A histidine near the end of a helix, just ahead of a proline-containing loop, lay at the heart of the site considered here. The target was the divalent-cation tolerance protein CutA from Parashewanella, and the binder was a nanobody, numbered sequentially along its chain rather than by an antibody convention. All structures were computer models, and every effect on binding was a prediction made from them, not a measurement.

Target sequence: MISTDKQLHLLITSVADLDQAKTLAKLLVNSKLAACVQCYPQVSSIYLWKGEICEDQEVILHIKCLKKHMPKLEKLIENHHPYDTPELIALPIDQSSEPYLDWIKTSTQP

Starting nanobody: DVQLQESGGGLVQAGGSLRLSCAASGSVSSFLVMGWWRQAPGKEREFVARISKNGIIRLADSVKGRFTISIDSAENTLALQMNRLKPEDTAVYYCFATLGYEYWGQGTQVTVSS

Predicted starting complex, target first:
Amino acid sequence: MISTDKQLHLLITSVADLDQAKTLAKLLVNSKLAACVQCYPQVSSIYLWKGEICEDQEVILHIKCLKKHMPKLEKLIENHHPYDTPELIALPIDQSSEPYLDWIKTSTQP
Amino acid sequence: DVQLQESGGGLVQAGGSLRLSCAASGSVSSFLVMGWWRQAPGKEREFVARISKNGIIRLADSVKGRFTISIDSAENTLALQMNRLKPEDTAVYYCFATLGYEYWGQGTQVTVSS
Repeated sequence: MISTDKQLHLLITSVADLDQAKTLAKLLVNSKLAACVQCYPQVSSIYLWKGEICEDQEVILHIKCLKKHMPKLEKLIENHHPYDTPELIALPIDQSSEPYLDWIKTSTQP
Repeated sequence: DVQLQESGGGLVQAGGSLRLSCAASGSVSSFLVMGWWRQAPGKEREFVARISKNGIIRLADSVKGRFTISIDSAENTLALQMNRLKPEDTAVYYCFATLGYEYWGQGTQVTVSS
């Protein structure tokens, strides 16, 4: 495990179903701004909306990318996400195996 | 492959209405969003409206209450109803669709005279 020096980030967003998730994932990977997108189906999202408890089924996208591409990824997601106000959060990845970090760097040259 | 063709543009007086259409050829059954951007002379392309496959709509603040977006999935057509048009709505309007790539039409001119 090596330090990524905060170069590697995980972006997280969610959509309504697996087909939408795969379509968004392909867009992000084809842009060469994200190296890999993992889709996690069958998440129950529980939240308050206008004073009422809401429960939705969603699919979570875990998006592996470099920090330097995050501004463009944010715009791409904003423009193409099917929700009006989508979840979009980022976590720095402190450590990675060296071959994996190298692969991400070579895979994300937009 | 997806091809998008806009129609319905033209010249209209301020306060008038136009309906833009975008016909999609090819398979769009798995589209994420479809919508409209516009570009006025000397300006960057700007967002106008989009609709998701499940019917979730987003409109730019400048067109809320005046523009309505809809899709007929049976006919693979996207529509933009533009009411109470203003001279600042003058632009080339581009249809777009999101699948695994971004797809864009060639644009249709809308001109709103004062």

The histidine was the target's H80. Its surroundings included a helix running from D19 to N30 and a loop from H81 to D84. Each variant carried one mutation in the nanobody and was compared with the incumbent, the best design up to that point.

The first mutation was T98F, in CDR3, where threonine lay against the target's L27 and H80 and hydrogen-bonded to the histidine. It was predicted to impair binding severely. The model could not place the variant with confidence; a phenyl ring has no hydroxyl to offer and was probably too bulky.

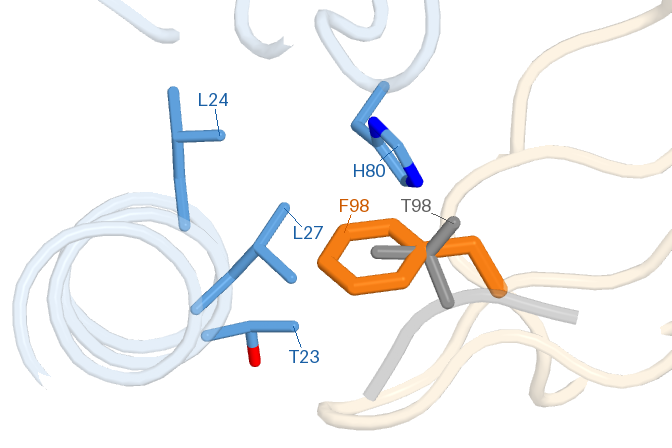
T98F beside the target's L27 and H80, with the old side chain gray, the new one orange and target residues blue. These views use one predicted model apiece and draw its polar contacts as dashes; some don't hold up in repeat predictions, and the text doesn't count them.

L32Q altered a CDR1 leucine that nestled among the target's Q20, T23, L24 and P82. This variant was a far poorer predicted binder, with no reliable docked arrangement. A polar amide plausibly made a bad substitute in a largely nonpolar niche.

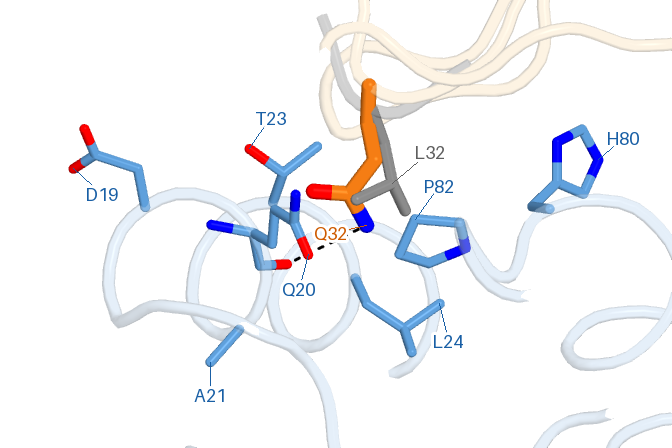
L32Q among the target's Q20, T23, L24 and P82.

In CDR2, S52D replaced a serine resting on the target's P82. The calculation disfavored it, and its placement was uncertain. A carboxylate may have been costly to bury against a proline ring.

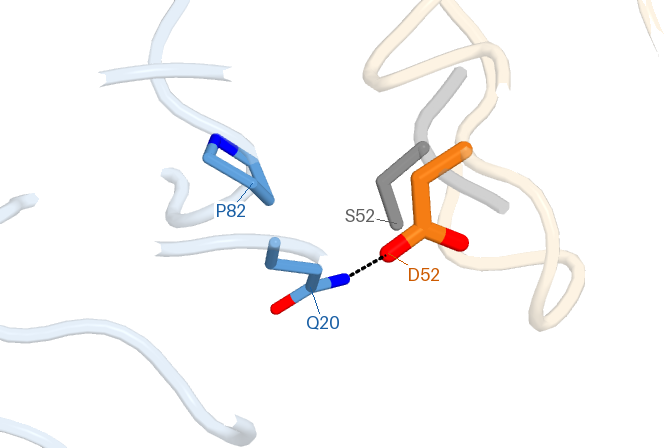
S52D with the target's Q20 and P82.

L32W put tryptophan in place of the leucine lodged between the target's helix and P82. By the model, it was much less likely to bind. No convincing complex emerged, suggesting that hydrophobicity could not make up for excess size.

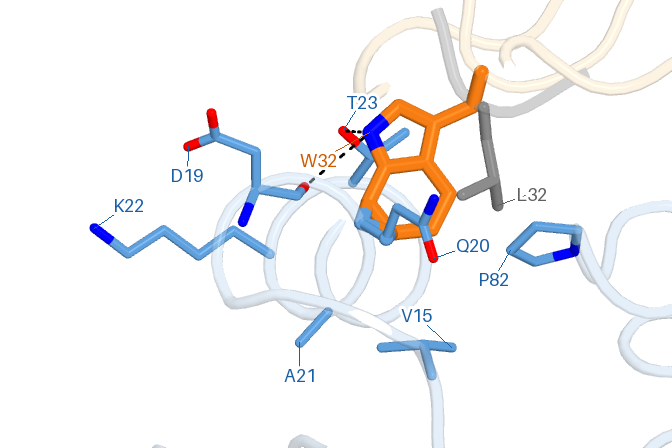
L32W near the target's Q20, T23 and P82.

F96Y added a hydroxyl to a CDR3 ring that leaned on the target's H80. The mutation was predicted to improve binding, and the variant became the incumbent. Tyrosine kept the histidine contact and hydrogen-bonded to the backbone of the target's N79, as the nanobody's R50 now did too. The gain seemed to come from adding polar contacts without sacrificing the ring.

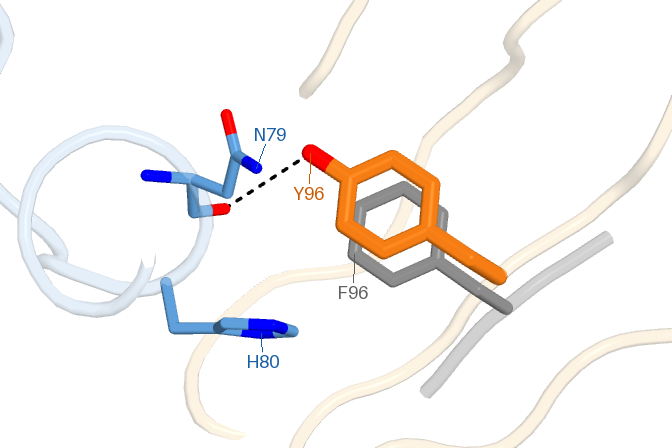
F96Y next to the target's N79 and H80.

E102G removed a CDR3 side chain that both touched the target's H80 and hydrogen-bonded to it. The variant scored below the incumbent and had no dependable binding geometry. Glycine presumably left the histidine less covered and the loop more flexible.

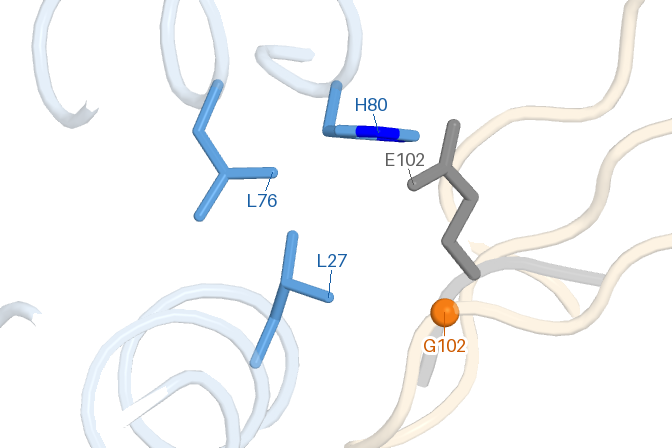
E102G with the target's L27, L76 and H80.

L32I exchanged the leucine contacting the target's Q20, T23, L24 and P82 for its isomer. The calculation strongly disfavored it and did not settle on a pose. Isoleucine matches leucine in size and greasiness but branches nearer the backbone, so the niche apparently selected for shape as well.

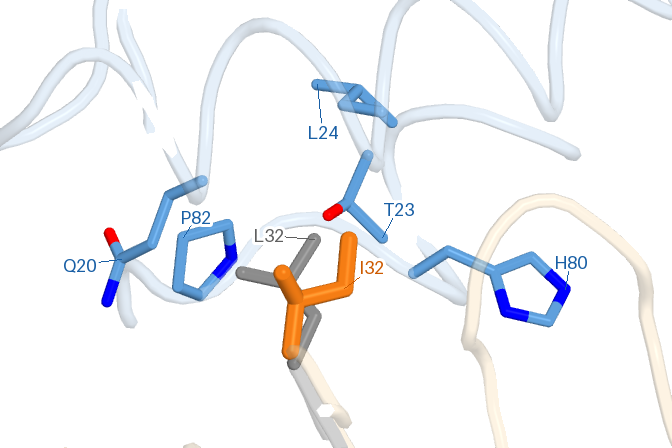
L32I amid the target's Q20, T23, L24 and P82.

S52A took the hydroxyl from a serine that, in the incumbent, both touched the target's P82 and hydrogen-bonded to its backbone. The result was a poorer predicted binder. Alanine still met the proline, but the hydrogen bond was gone, as was one between the nanobody's N54 and the target's Q20. New contacts from R50 to the target's E78 backbone and from T98 to its L27 evidently did not compensate.

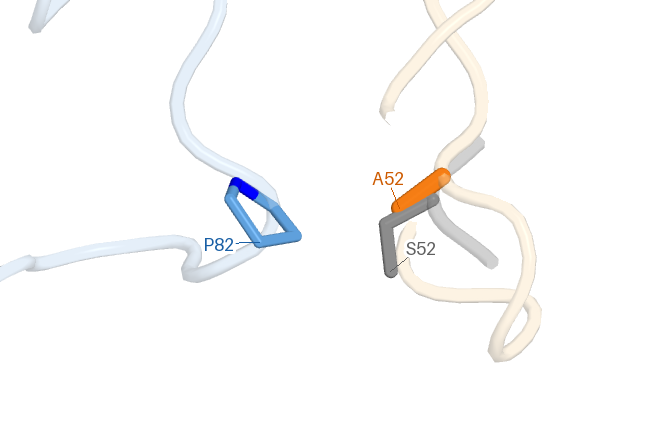
S52A against the target's P82.

Y101S shortened a CDR3 residue whose side chain lay on the target's N30. It was predicted to impair binding. Serine only grazed L27 and N30, and the loss of the broad aromatic surface was the likely cause.

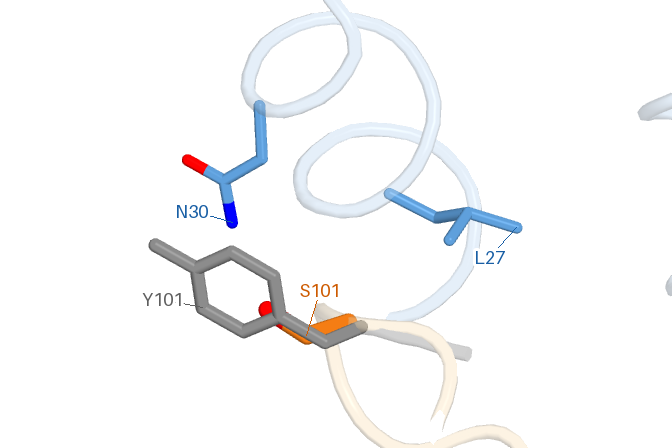
Y101S with the target's L27 and N30.

T98D introduced a charge where threonine touched and hydrogen-bonded to the target's H80. This variant scored far below the incumbent and could not be docked convincingly. Aspartate can pair with histidine in principle, but here it would probably have been partly buried beside L27. Together with T98F, it pointed to a need for something small and uncharged.

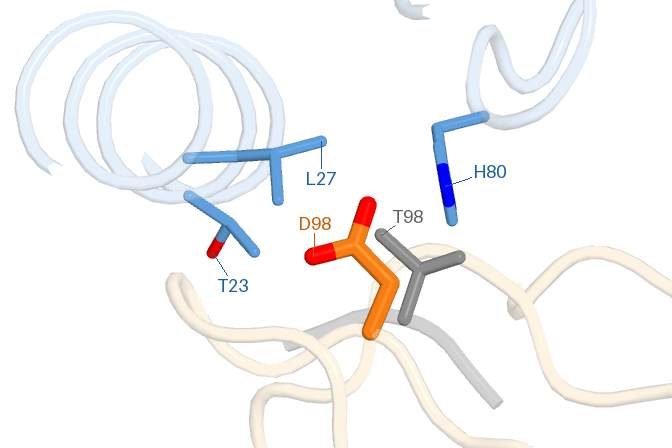
T98D near the target's T23, L27 and H80.

E102I put a hydrocarbon side chain in place of the glutamate that lay against the target's H80 and hydrogen-bonded to it. The variant was a much better predicted binder and took over as incumbent, retaining F96Y. Isoleucine packed against both L27 and H80, T98 also engaged L27, and the backbone of the nanobody's S30 gained a hydrogen bond to the target's T23. The target's N79 meanwhile lost its contact with framework residue W37 and its hydrogen bond from Y96. Nonpolar cover for this leucine and histidine appeared to be worth more than the polar bonds surrendered.

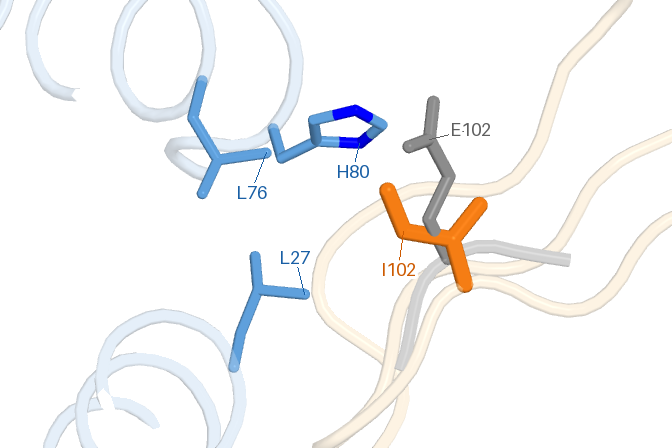
E102I beside the target's L27, L76 and H80.

S52E placed a longer, acidic side chain where serine touched the target's P82 and bonded to its backbone. Binding was predicted to suffer greatly, and no trustworthy pose was found. As with aspartate, charge and extra bulk probably suited this close approach badly, perhaps the more so with the target's acidic D84 nearby.

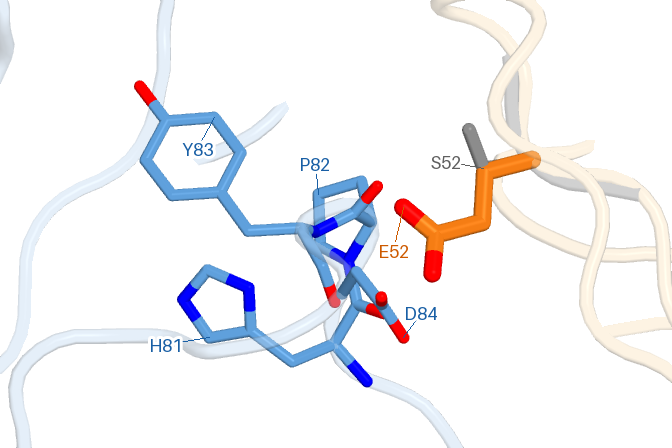
S52E, overlaid on the earlier design's pose, with the target's loop from H81 to D84.

Y96P replaced the aromatic ring lying on the target's H80. The calculation disfavored it heavily. Proline made no lasting contact with the target, and although W37 regained N79, the links from S30 to T23 and from T98 to L27 disappeared. Besides removing the ring, proline may have distorted the base of CDR3.

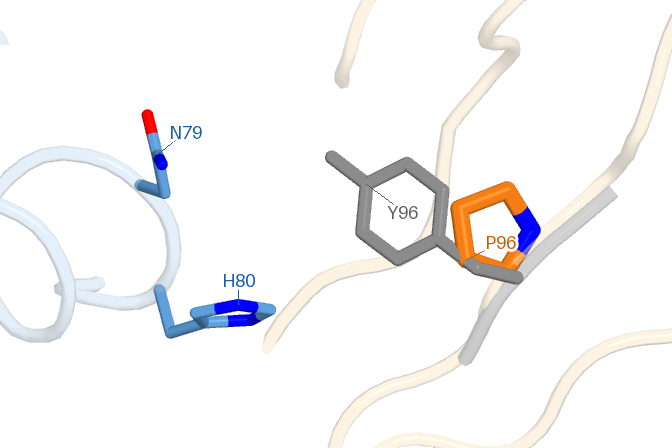
Y96P with the target's N79 and H80.

G100W added a large side chain to a CDR3 glycine whose backbone hydrogen-bonded to the target's N30. By the model, this variant was more likely to bind, and it became the incumbent, now with three mutations. The backbone bond survived and the indole settled against the target's K26, although I102 no longer packed on L27. The hydrocarbon stretch of lysine is a good partner for an aromatic face, which plausibly explained the gain.

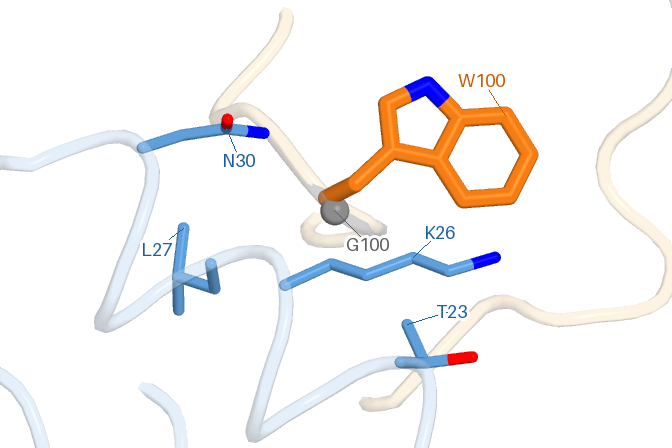
G100W alongside the target's K26, L27 and N30.

R50L changed a CDR2 arginine that hydrogen-bonded to the target's backbone at N79, H81 and Y83. The variant was far less likely to bind, by the model. Leucine scarcely reached N79, and the bond from S30 to T23 was lost, while the nanobody's L99 picked up a contact with T23. A hydrocarbon could not replace the guanidinium's several donors, the probable reason for the drop.

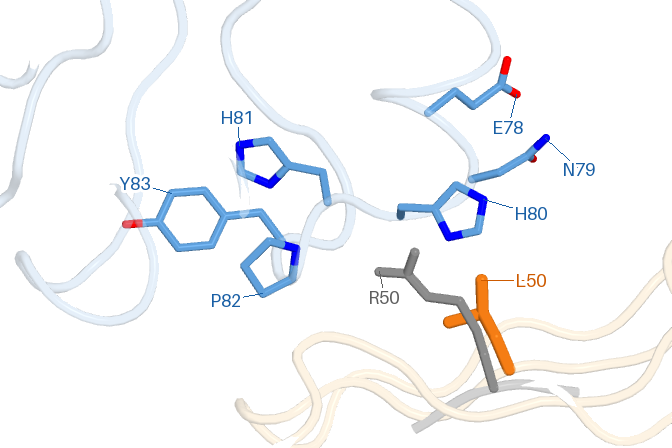
R50L facing the target's N79, H81 and Y83.

S30Y enlarged a CDR1 serine that hydrogen-bonded to the target's D19 and, through its own backbone, to T23. It scored about level with the incumbent and was not kept. Tyrosine preserved the backbone bond and lay against D19 instead of bonding to it, apparently an even trade.

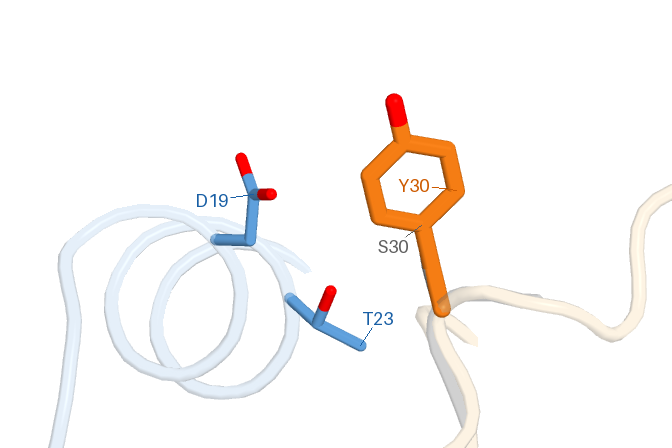
S30Y with the target's D19 and T23.

I102P substituted proline for the isoleucine covering the target's H80. This was a much poorer predicted binder. Proline merely brushed L27 and H80, and S52 lost its hydrogen bond to P82. Like glycine, it seemed to lack the necessary reach, and it may also have strained the loop.

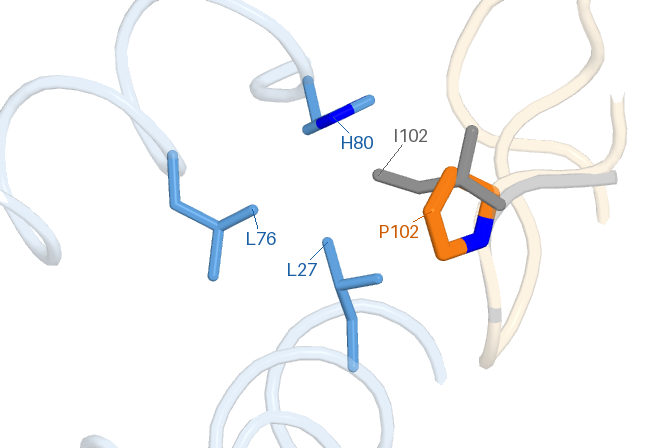
I102P near the target's L27, L76 and H80.

I56V trimmed one carbon from a CDR2 residue touching the target's D84. Predicted binding was essentially unchanged, and the incumbent stayed. Valine maintained the contact, so the extra carbon probably contributed little.

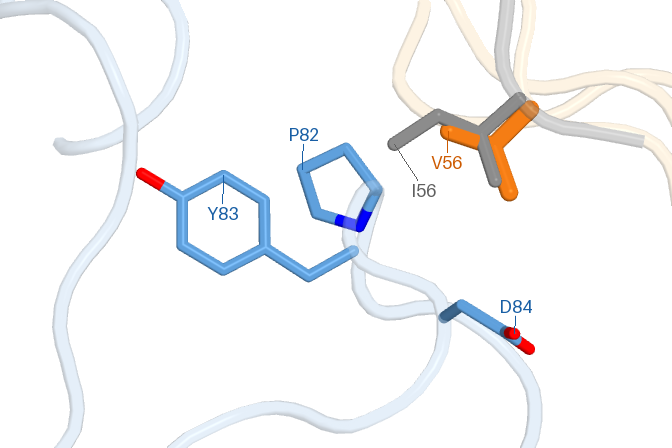
I56V beside the target's P82, Y83 and D84.

R50Y put tyrosine in place of the arginine bonded to the target's N79, H81 and Y83 backbone. It scored far below the incumbent. Only the bond to H81 remained, and the design also lost the bond from S30 to T23 and a salt bridge between the nanobody's R58 and the target's D84. A single hydroxyl on a rigid ring seemed unable to do the work of a flexible, multiple donor.

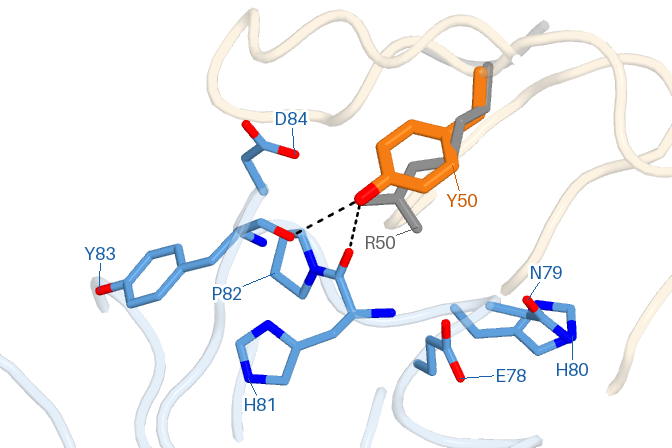
R50Y with the target's N79, H81, Y83 and D84.

The best design overall thus carried F96Y, G100W and E102I. It was a far better predicted binder than the starting nanobody, and its interface was modelled with confidence.

Final nanobody: DVQLQESGGGLVQAGGSLRLSCAASGSVSSFLVMGWWRQAPGKEREFVARISKNGIIRLADSVKGRFTISIDSAENTLALQMNRLKPEDTAVYYCYATLWYIYWGQGTQVTVSS

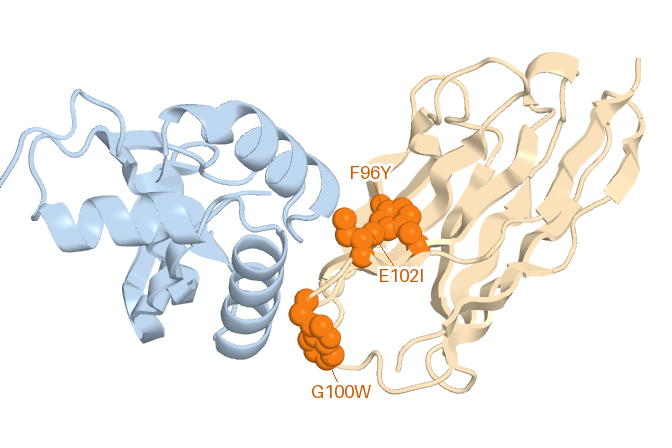
The whole final complex, with the target pale blue, the nanobody pale orange and the side chains that differ from the start as orange spheres.

For this target, the predictions favored surrounding H80 with close-fitting, uncharged nanobody side chains: tyrosine at 96, a small hydrogen-bonding threonine at 98 and a nonpolar isoleucine at 102, with V33 alongside. On the target's D19 to N30 helix, they favored leucine specifically at nanobody position 32, and aromatic rings at 100 and 101 to meet K26 and N30. The exposed backbone from N79 to Y83 was best served by hydrogen-bond donors, namely a far-reaching arginine at 50 and a compact serine at 52. Positions 30 and 56 each tolerated the one alternative tried.

The calculations argued against acids at 52 and 98, large rings at 32 and 98, proline at 96 and 102, and shrinking the side chains at 101 and 102. They also disfavored giving up the donors at 50 or 52, or exchanging L32 even for a residue of similar size.